The target is the Tox-REase-5 domain-containing protein from Gordonia bronchialis, possibly a single domain of it.

Target sequence: MIAIGAARFDGRAPDGVLVSTFSGYDPKVTSAGTFTLSWPGTGEMVQRAQTQIRATSDPIRWVFDGKRAADAAVALLRSEGITGIQVVHVPA

Starting nanobody, numbered sequentially along the chain: QVQLVESGGGLVQAGGSLRLSCAASGITSSINAMGWYRQAPGKERELVAGISLGDGSTYYADSVKGRFTISRDNAKNTVYLQMNSLKPEDTAVYYCAAVRSGSAFVDYWGQGTQVTVSS

Computed backbone of the complex, before any changes:
């Protein structure tokens, strides 16, 4: 765990990228392929992203073990105008 | 499969220098970054220095900036950590690490090499 101001990260990869991992999020993705605003986790992800990009200019990577969740997270960050976070799907 | 083998650890007096080496072997074509982590007893493993094998950019932990230098030898798939002005708080097991393109975090770890800095 790495703390930079209020931001938290699971680790730093050898290329210097700050990493956050998200496991088991696919069940929260709707049939439309989105995280709904009624799910508290949606707002929590947005707030986490905003806190992270404010805390550092270092590259940030969000890693999902599920592809549906990764795609939905890309859409969520885009809809919130958040840039500076690379979202990747890495199967478990 | 990739194997990482560290060498160059040992005992050194404060103010001294050591050079660590990490040789990568096996299927290395997908590795896009390598680095050095360290772990002191009772502490979490931390990234000390890293290098991108693509563009050569480097990362250093604040605690080692100006004292440690990471470099690579493309011909040998080897990275080095030159450690100067060593302090007792640099005492730790140093691990070589490698990450593949498209991967989340570290894919391969070395076995570790002990660095001990005495006053």
């Amino acid at each position: 765990m790495i703390a930079i101001g209020a931001a938290r990260f699971d680790g730093r990869a050898p290329d210097g990228v700050l990493v956050s991992t998200f496991s088991g999020y696919d069940p929260k993705v709707t049939s439309a392929g989105t995280f709904t605003l009624s799910w508290p986790g949606t707002g929590e992800m947005v707030q986490r992203a905003q806190t992270q990009i404010r805390a550092t200019s270092d590259p940030i990577r969000w890693v999902f073990d599920g592809k549906r969740a990764a795609d939905a997270a890309v859409a969520l960050l885009r809809s919130e105008g958040i840039t500076g976070i690379q979202v990747v799907h890495v199967p478990a | 499969q990739v194997q990482l083998v560290e060498s160059g650890g040992g005992l050194v007096q404060a103010g001294g220098s050591l050079r660590l080496s990490c040789a990568a072997s096996g299927i290395t074509s997908s590795i896009n970054a390598m680095g050095w982590y360290r772990q002191a007893p009772g502490k979490e493993r931390e990234l000390v220095a890293g290098i991108s094998l693509g563009d050569g950019s480097t990362y250093y932990a604040d605690s080692v900036k100006g004292r440690f230098t990471i470099s690579r030898d493309n011909a040998k798939n080897t990275v080095y950590l030159q450690m100067n002005s060593l302090k007792p708080e640099d005492t730790a097991v140093y691990y070589c690490a490698a990450v593949r393109s498209g991967s989340a975090f570290v894919d391969y770890w070395g076995q570790g090499t002990q660095v001990t800095v005495s006053s």

Every structure here, and every gain or loss in binding, is a computational estimate rather than a measurement.

How does A33N+M34L+A104F rate against the starting nanobody, the first reference: helpful, harmful or neutral? Very harmful, by prediction. In the reference, A33 of CDR1 rests against target P14 and D15, M34 grazes P14, and A104 of CDR3 meets target V63 and V90. Enlarging both alanines may crowd the interface, but the design has no reliable pose to show this.

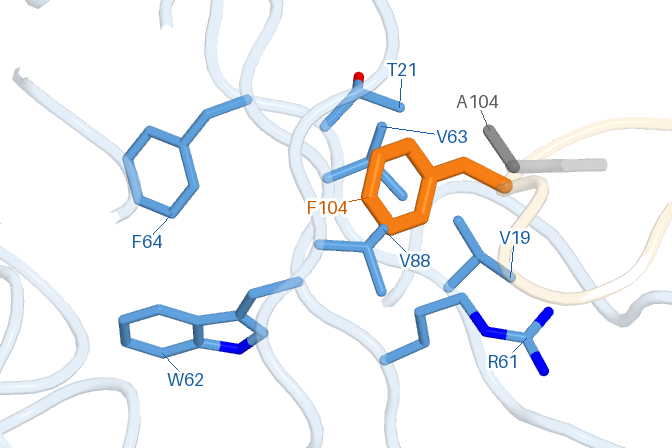
A104F overlaid on the reference pose near target V19, R61 and V63, with the old side chain gray, the new one orange and target residues blue. Here and below, any dashes link polar atoms that lie close in one sampled model; the text counts only contacts that most of the models share.

Is the A33R+G50M+G102Q variant predicted to be a stronger binder? No, a far weaker one. Binder A33 and CDR2's G50 lie by target P14, while G102 in CDR3 brushes target V90. The long new side chains may lack room, though the model cannot place this binder with confidence.

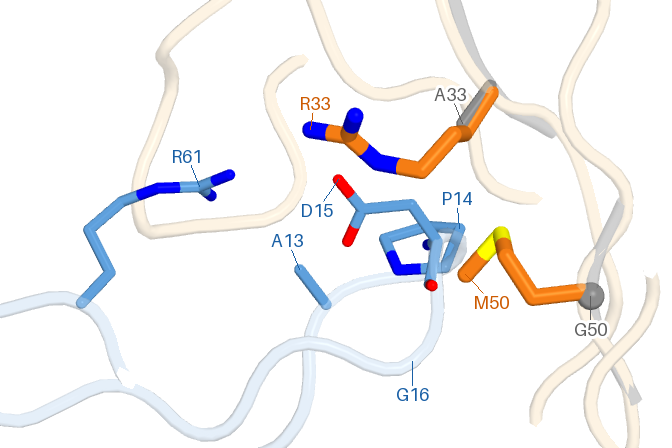
A33R and G50M overlaid on the reference pose near target P14, D15 and R61.

Would G102I+S103P be expected to strengthen the binder's grip? Yes, and this design becomes the reference. In CDR3, I102 lightly touches target H89 as well as V90. P103 settles against target R61, which serine only skimmed, although binder A104 loses target V63. Both replacements restrict backbone motion, so a better-organized loop could explain their joint gain.

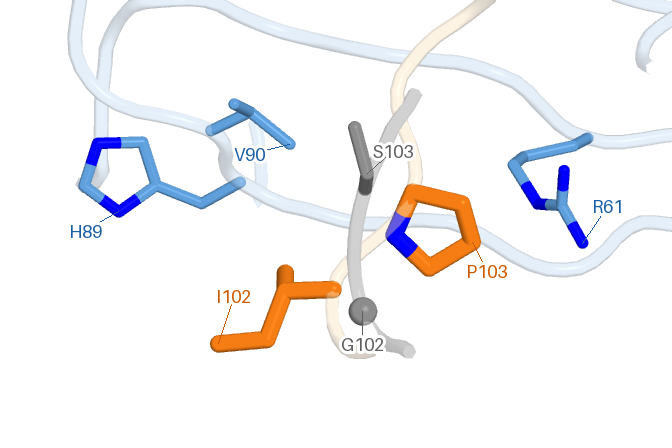
G102I and S103P beside target R61, H89 and V90.

Does G35V+G50S+Y59L help, hurt or make no difference? It is predicted to hurt badly. The glycines, in CDR1 and CDR2, sit at the edge of target P14, where added atoms may not fit. Leucine also lacks the hydroxyl of CDR2's Y59, which hydrogen-bonds to target R12 in the starting complex. With no trustworthy pose, either explanation is tentative.

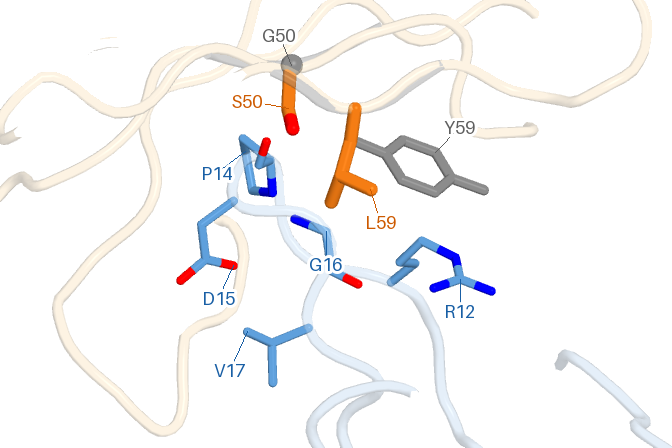
Y59L and G50S overlaid on the reference pose near target R12, P14, D15 and G16.

Is A97G+F105Y a stronger binder in the model? Yes, stronger, and it is the new reference. Binder F105 lies along the target strand at G11, R12 and A13, whereas Y105 covers D10, G11 and R12. Tyrosine's polar tip may suit the charged surroundings. G97, at the base of CDR3, gives up a faint contact with target P14, and binder A104 leaves target V90. Neither replacement can be credited alone.

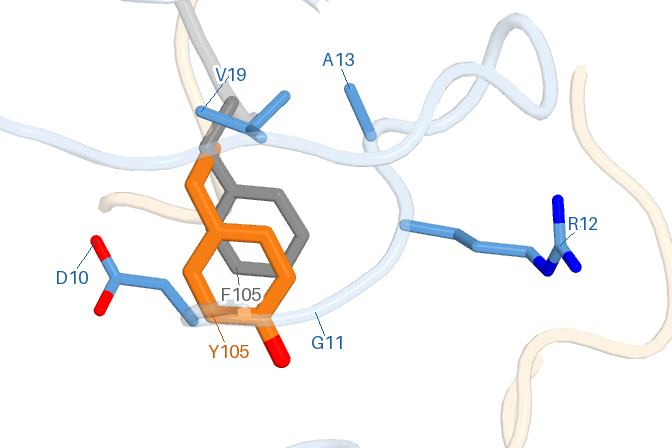
F105Y beside target D10, G11, R12, A13 and V19.

Would Y59D+P103R+A104V tighten the predicted grip? No, it loosens it greatly. Binder Y59 now rests on target D15 and G16, and aspartate keeps only D15, setting acid against acid. P103 lies against target R61 and hydrogen-bonds to it through the backbone; R103 loses that bond and brings positive charges together. Repulsion at these sites plausibly outweighs the contact V104 makes with target V90.

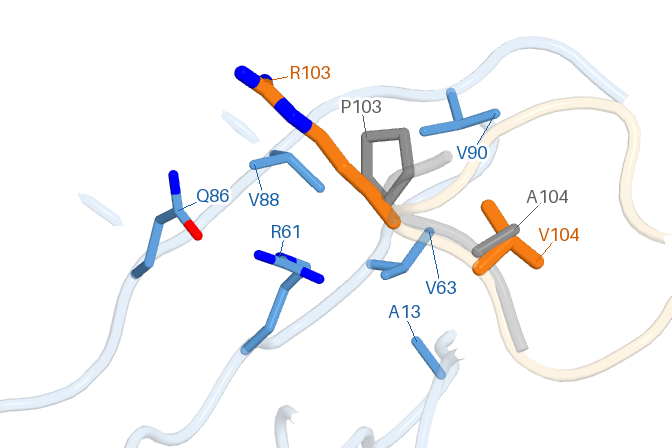
P103R and A104V near target R61, V63 and V90.

How does V99G+I102G+Y105A rate? As very harmful in the computation. These CDR3 replacements strip away V99's contact surface for target P14, the I102 side chain near target A13, D15 and R61, and the Y105 ring over target D10 to R12. No dependable pose emerges, perhaps because the loop has too little bulk and too much freedom.

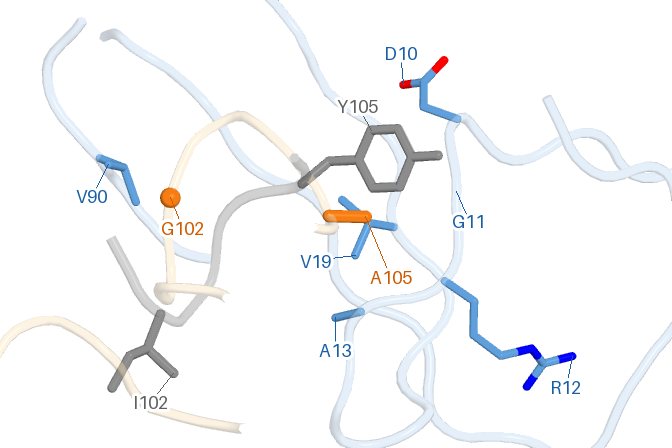
Y105A and I102G near target D10, G11, R12 and V90.

Is the V99A+P103S+Y105L variant expected to bind more strongly? Yes, much more strongly, and it takes over as the reference. A99 still meets target P14, and S103 keeps both the contact and the backbone hydrogen bond with target R61. L105 retains target D10, G11 and R12 and adds V19, a natural partner for a branched hydrocarbon.

Unchanged binder residues benefit too. R100 reaches target A92, while I102 settles on target P14 and forms a backbone-to-backbone hydrogen bond with D15. Together, the replacements seem to let CDR3 seat more closely.

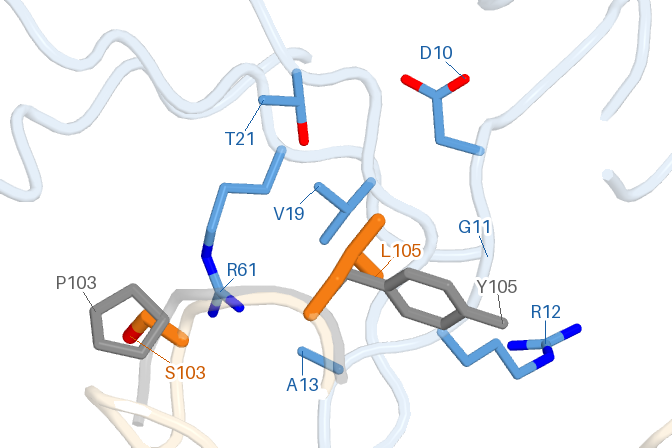
Y105L and P103S near target D10, R12, V19 and R61.

Would I102R+A104F improve the modelled hold on the target? No, it weakens it sharply. R102 keeps the backbone bond and contact with target D15 but loses P14. F104 gains target V63 and V90, which alanine hardly reaches in this reference, yet binder R100 leaves target A92. Filling that hydrophobic patch apparently does not make up for disturbing the rest of the loop.

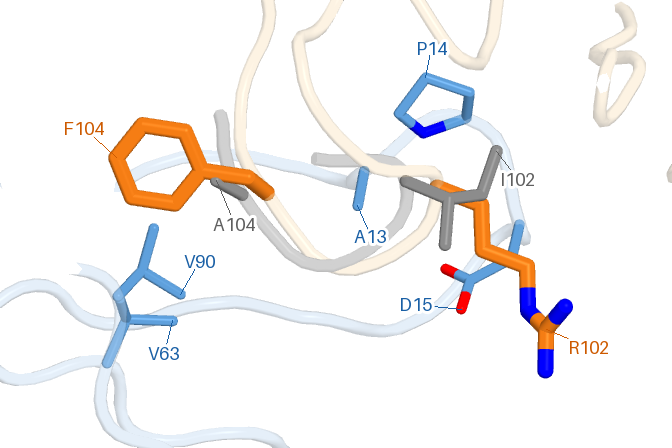
I102R and A104F beside target P14, D15, V63 and V90.

Is R100D+S103D helpful, harmful or neutral? Strongly harmful, the model predicts. Binder R100 hydrogen-bonds to the backbone of target P91 and leans on A92; the short aspartate makes no lasting contact. D103 might seem a good partner for target R61, but it loses serine's hold there and skims nonpolar A13, V19, V63 and V90, poor company for a charge. Binder I102 also loses its bond to target D15.

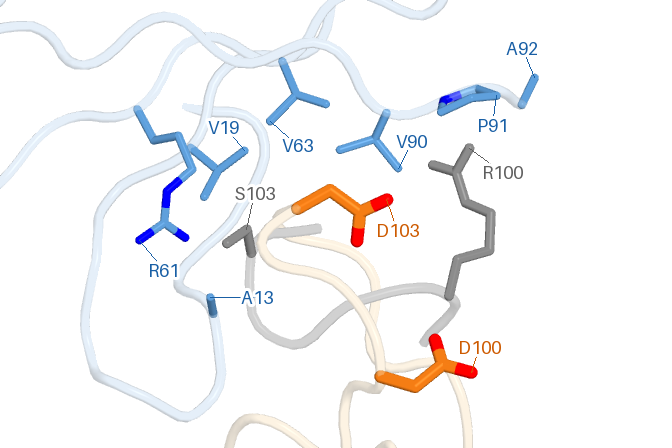
R100D and S103D near target R61, V63, P91 and A92.

Is I102G+L105A computed to be a stronger binder? No, it is weaker. G102 gives up target P14 and D15, and A105 only grazes target R12 and P14 where leucine covered the strand. The binder shifts, losing the bond from framework Y37 to the target R12 backbone and R100's contact with target A92. New contacts, from binder A33, Y37 and A104 to target D15, P14 and D10 respectively, may soften the loss.

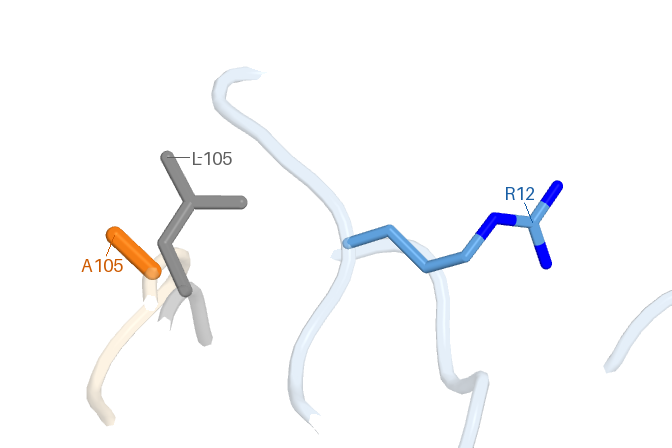
L105A beside target R12, with the reference binder overlaid on the new pose.

Would I102G+L105F give a firmer predicted grip? No, a far weaker one. G102 again abandons target P14 and D15, and F105 meets target R12 and A13 but misses D10, G11 and V19. As the pose shifts, binder Y59 trades target D15 for a hydrogen bond to R12, and S103 loses its bond to target R61. Both replacements restore starting residues, and the contacts drift back toward the starting arrangement.

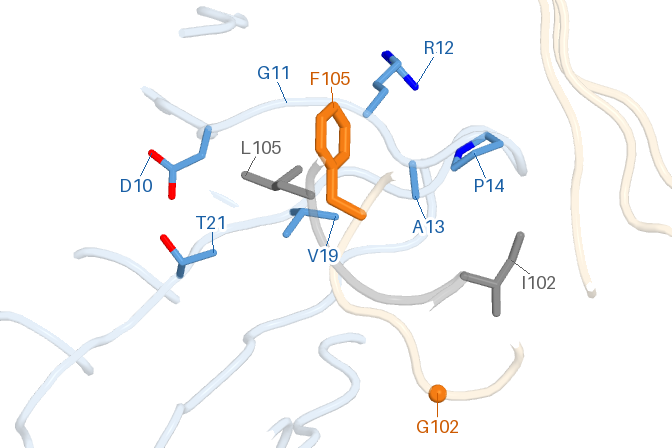
L105F and I102G near target R12, A13, P14 and V19.

Does G50A+R100D+S103D help, hurt or change nothing? It hurts greatly in the prediction. The same pair of aspartates replaces the binder residues that hold target P91, A92 and R61, now with an added methyl in CDR2 beside target P14. No convincing pose results. The pair is already unfavorable by itself, so this says little about G50A.

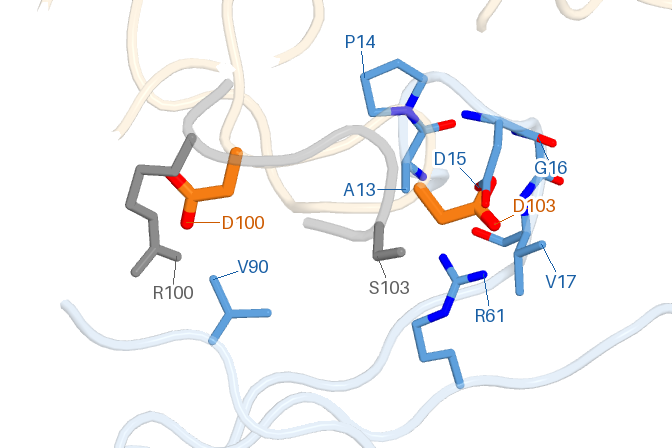
R100D and S103D overlaid on the reference pose near target D15, R61 and V90.

Is the T28I+L105F variant a stronger binder by prediction? No, it is much weaker. Position 28 in CDR1 makes no stable contact with either side chain, which points toward L105F. The ring lies on target G11, R12 and A13 but loses D10 and V19. The binder moves, pulling I102 off target P14 and R100 off A92. Leucine's shape, more than hydrophobicity alone, seems to matter here.

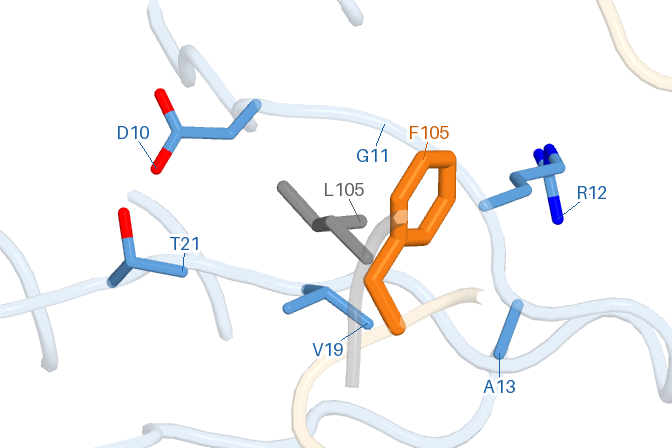
L105F beside target D10, G11, R12, A13 and V19.

Would Y59S+A99T+L105M strengthen the computed grip? No, it weakens it considerably. S59 loses tyrosine's contact with target D15 and just brushes G16. T99 stays on target P14, while M105 keeps target G11 and V19 but drops D10 and R12. Binder I102 loses target P14 and its bond to D15, and R100 leaves target A92. A bulkier residue at 99 or a more flexible one at 105 could be unseating the loop.

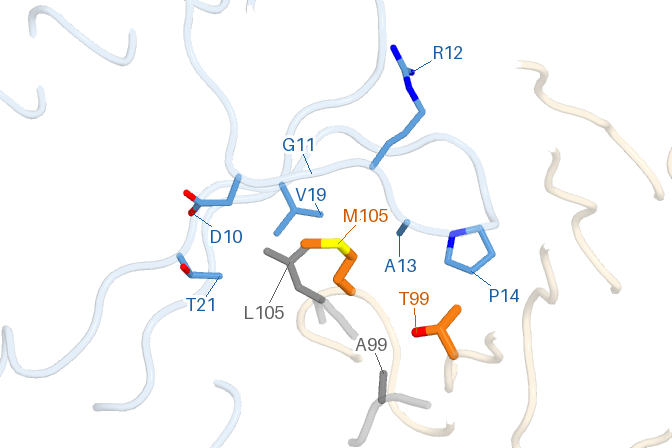
L105M and A99T near target G11, R12, P14 and V19.

How does S52D+G97A+I102G rate? Very harmful, according to the model. Binder positions 52 in CDR2 and 97 in CDR3 have no stable target contact before or after, though indirect effects are possible. G102 swaps isoleucine's hold on target P14 and D15 for a faint touch on V90. The pose shifts, and binder R100 loses target A92 while S103 loses its bond to R61. This suggests that I102 helps position the loop even with L105 present.

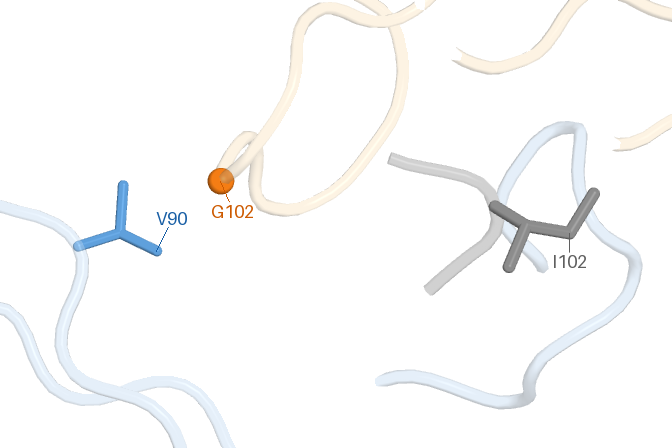
I102G near target V90, with the reference binder overlaid on the new pose.

Is A33N+Y59M+R100K expected to be a stronger binder? No, a far weaker one. N33 keeps target P14, and M59 keeps target D15 while adding G16. K100 preserves the charge but loses arginine's contacts with target P91 and A92, and binder I102 detaches from target P14 and D15. Arginine's reach and broad hydrogen-bonding head may be what counts, although the other replacements could contribute.

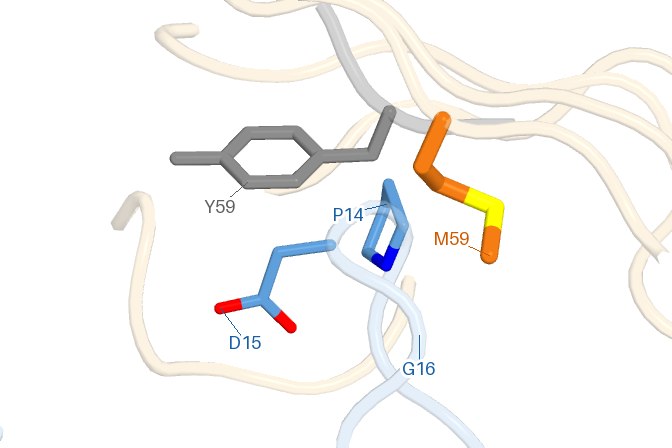
Y59M beside target P14, D15 and G16.

The best design overall carries A97G+V99A+G102I+F105L, all in CDR3, with position 103 back to serine. It is predicted to bind far better than the starting nanobody, through a confidently modelled interface.

Final sequence: QVQLVESGGGLVQAGGSLRLSCAASGITSSINAMGWYRQAPGKERELVAGISLGDGSTYYADSVKGRFTISRDNAKNTVYLQMNSLKPEDTAVYYCGAARSISALVDYWGQGTQVTVSS

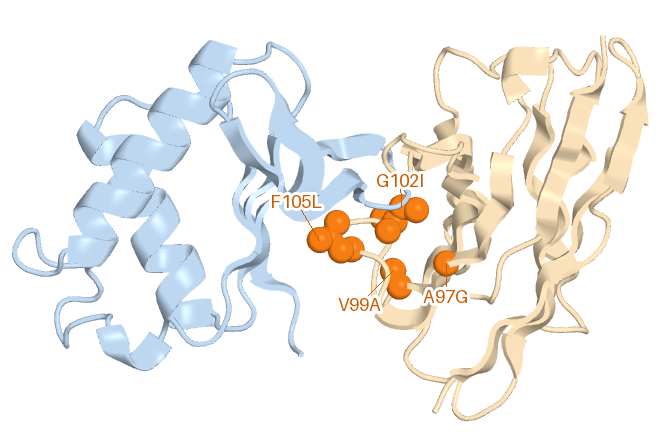
The whole final complex, with the target pale blue, the binder pale orange and side chains that differ from the start as orange spheres.

The predictions favor a binder that surrounds target P14 and grips the adjoining strand. Binder A33, L47, A99 and I102 give P14 a nonpolar seat, framework Y37 hydrogen-bonds to the target R12 backbone, and Y59 rests on target D15. In CDR3, the favored residues are leucine at 105 for target D10 to R12 and V19, isoleucine at 102 with its backbone bonded to target D15, serine at 103 against target R61, and arginine at 100 for target P91 and A92.

The same predictions argue for keeping binder positions 33, 35, 50, 99 and 104 small. They disfavor charge at 103, an acid at 59 facing target D15, glycine at 102, and substitutes for R100 or L105. Because the replacements come in groups, these preferences are inferences, best supported where the same contact losses recur: at binder positions 100, 102 and 105.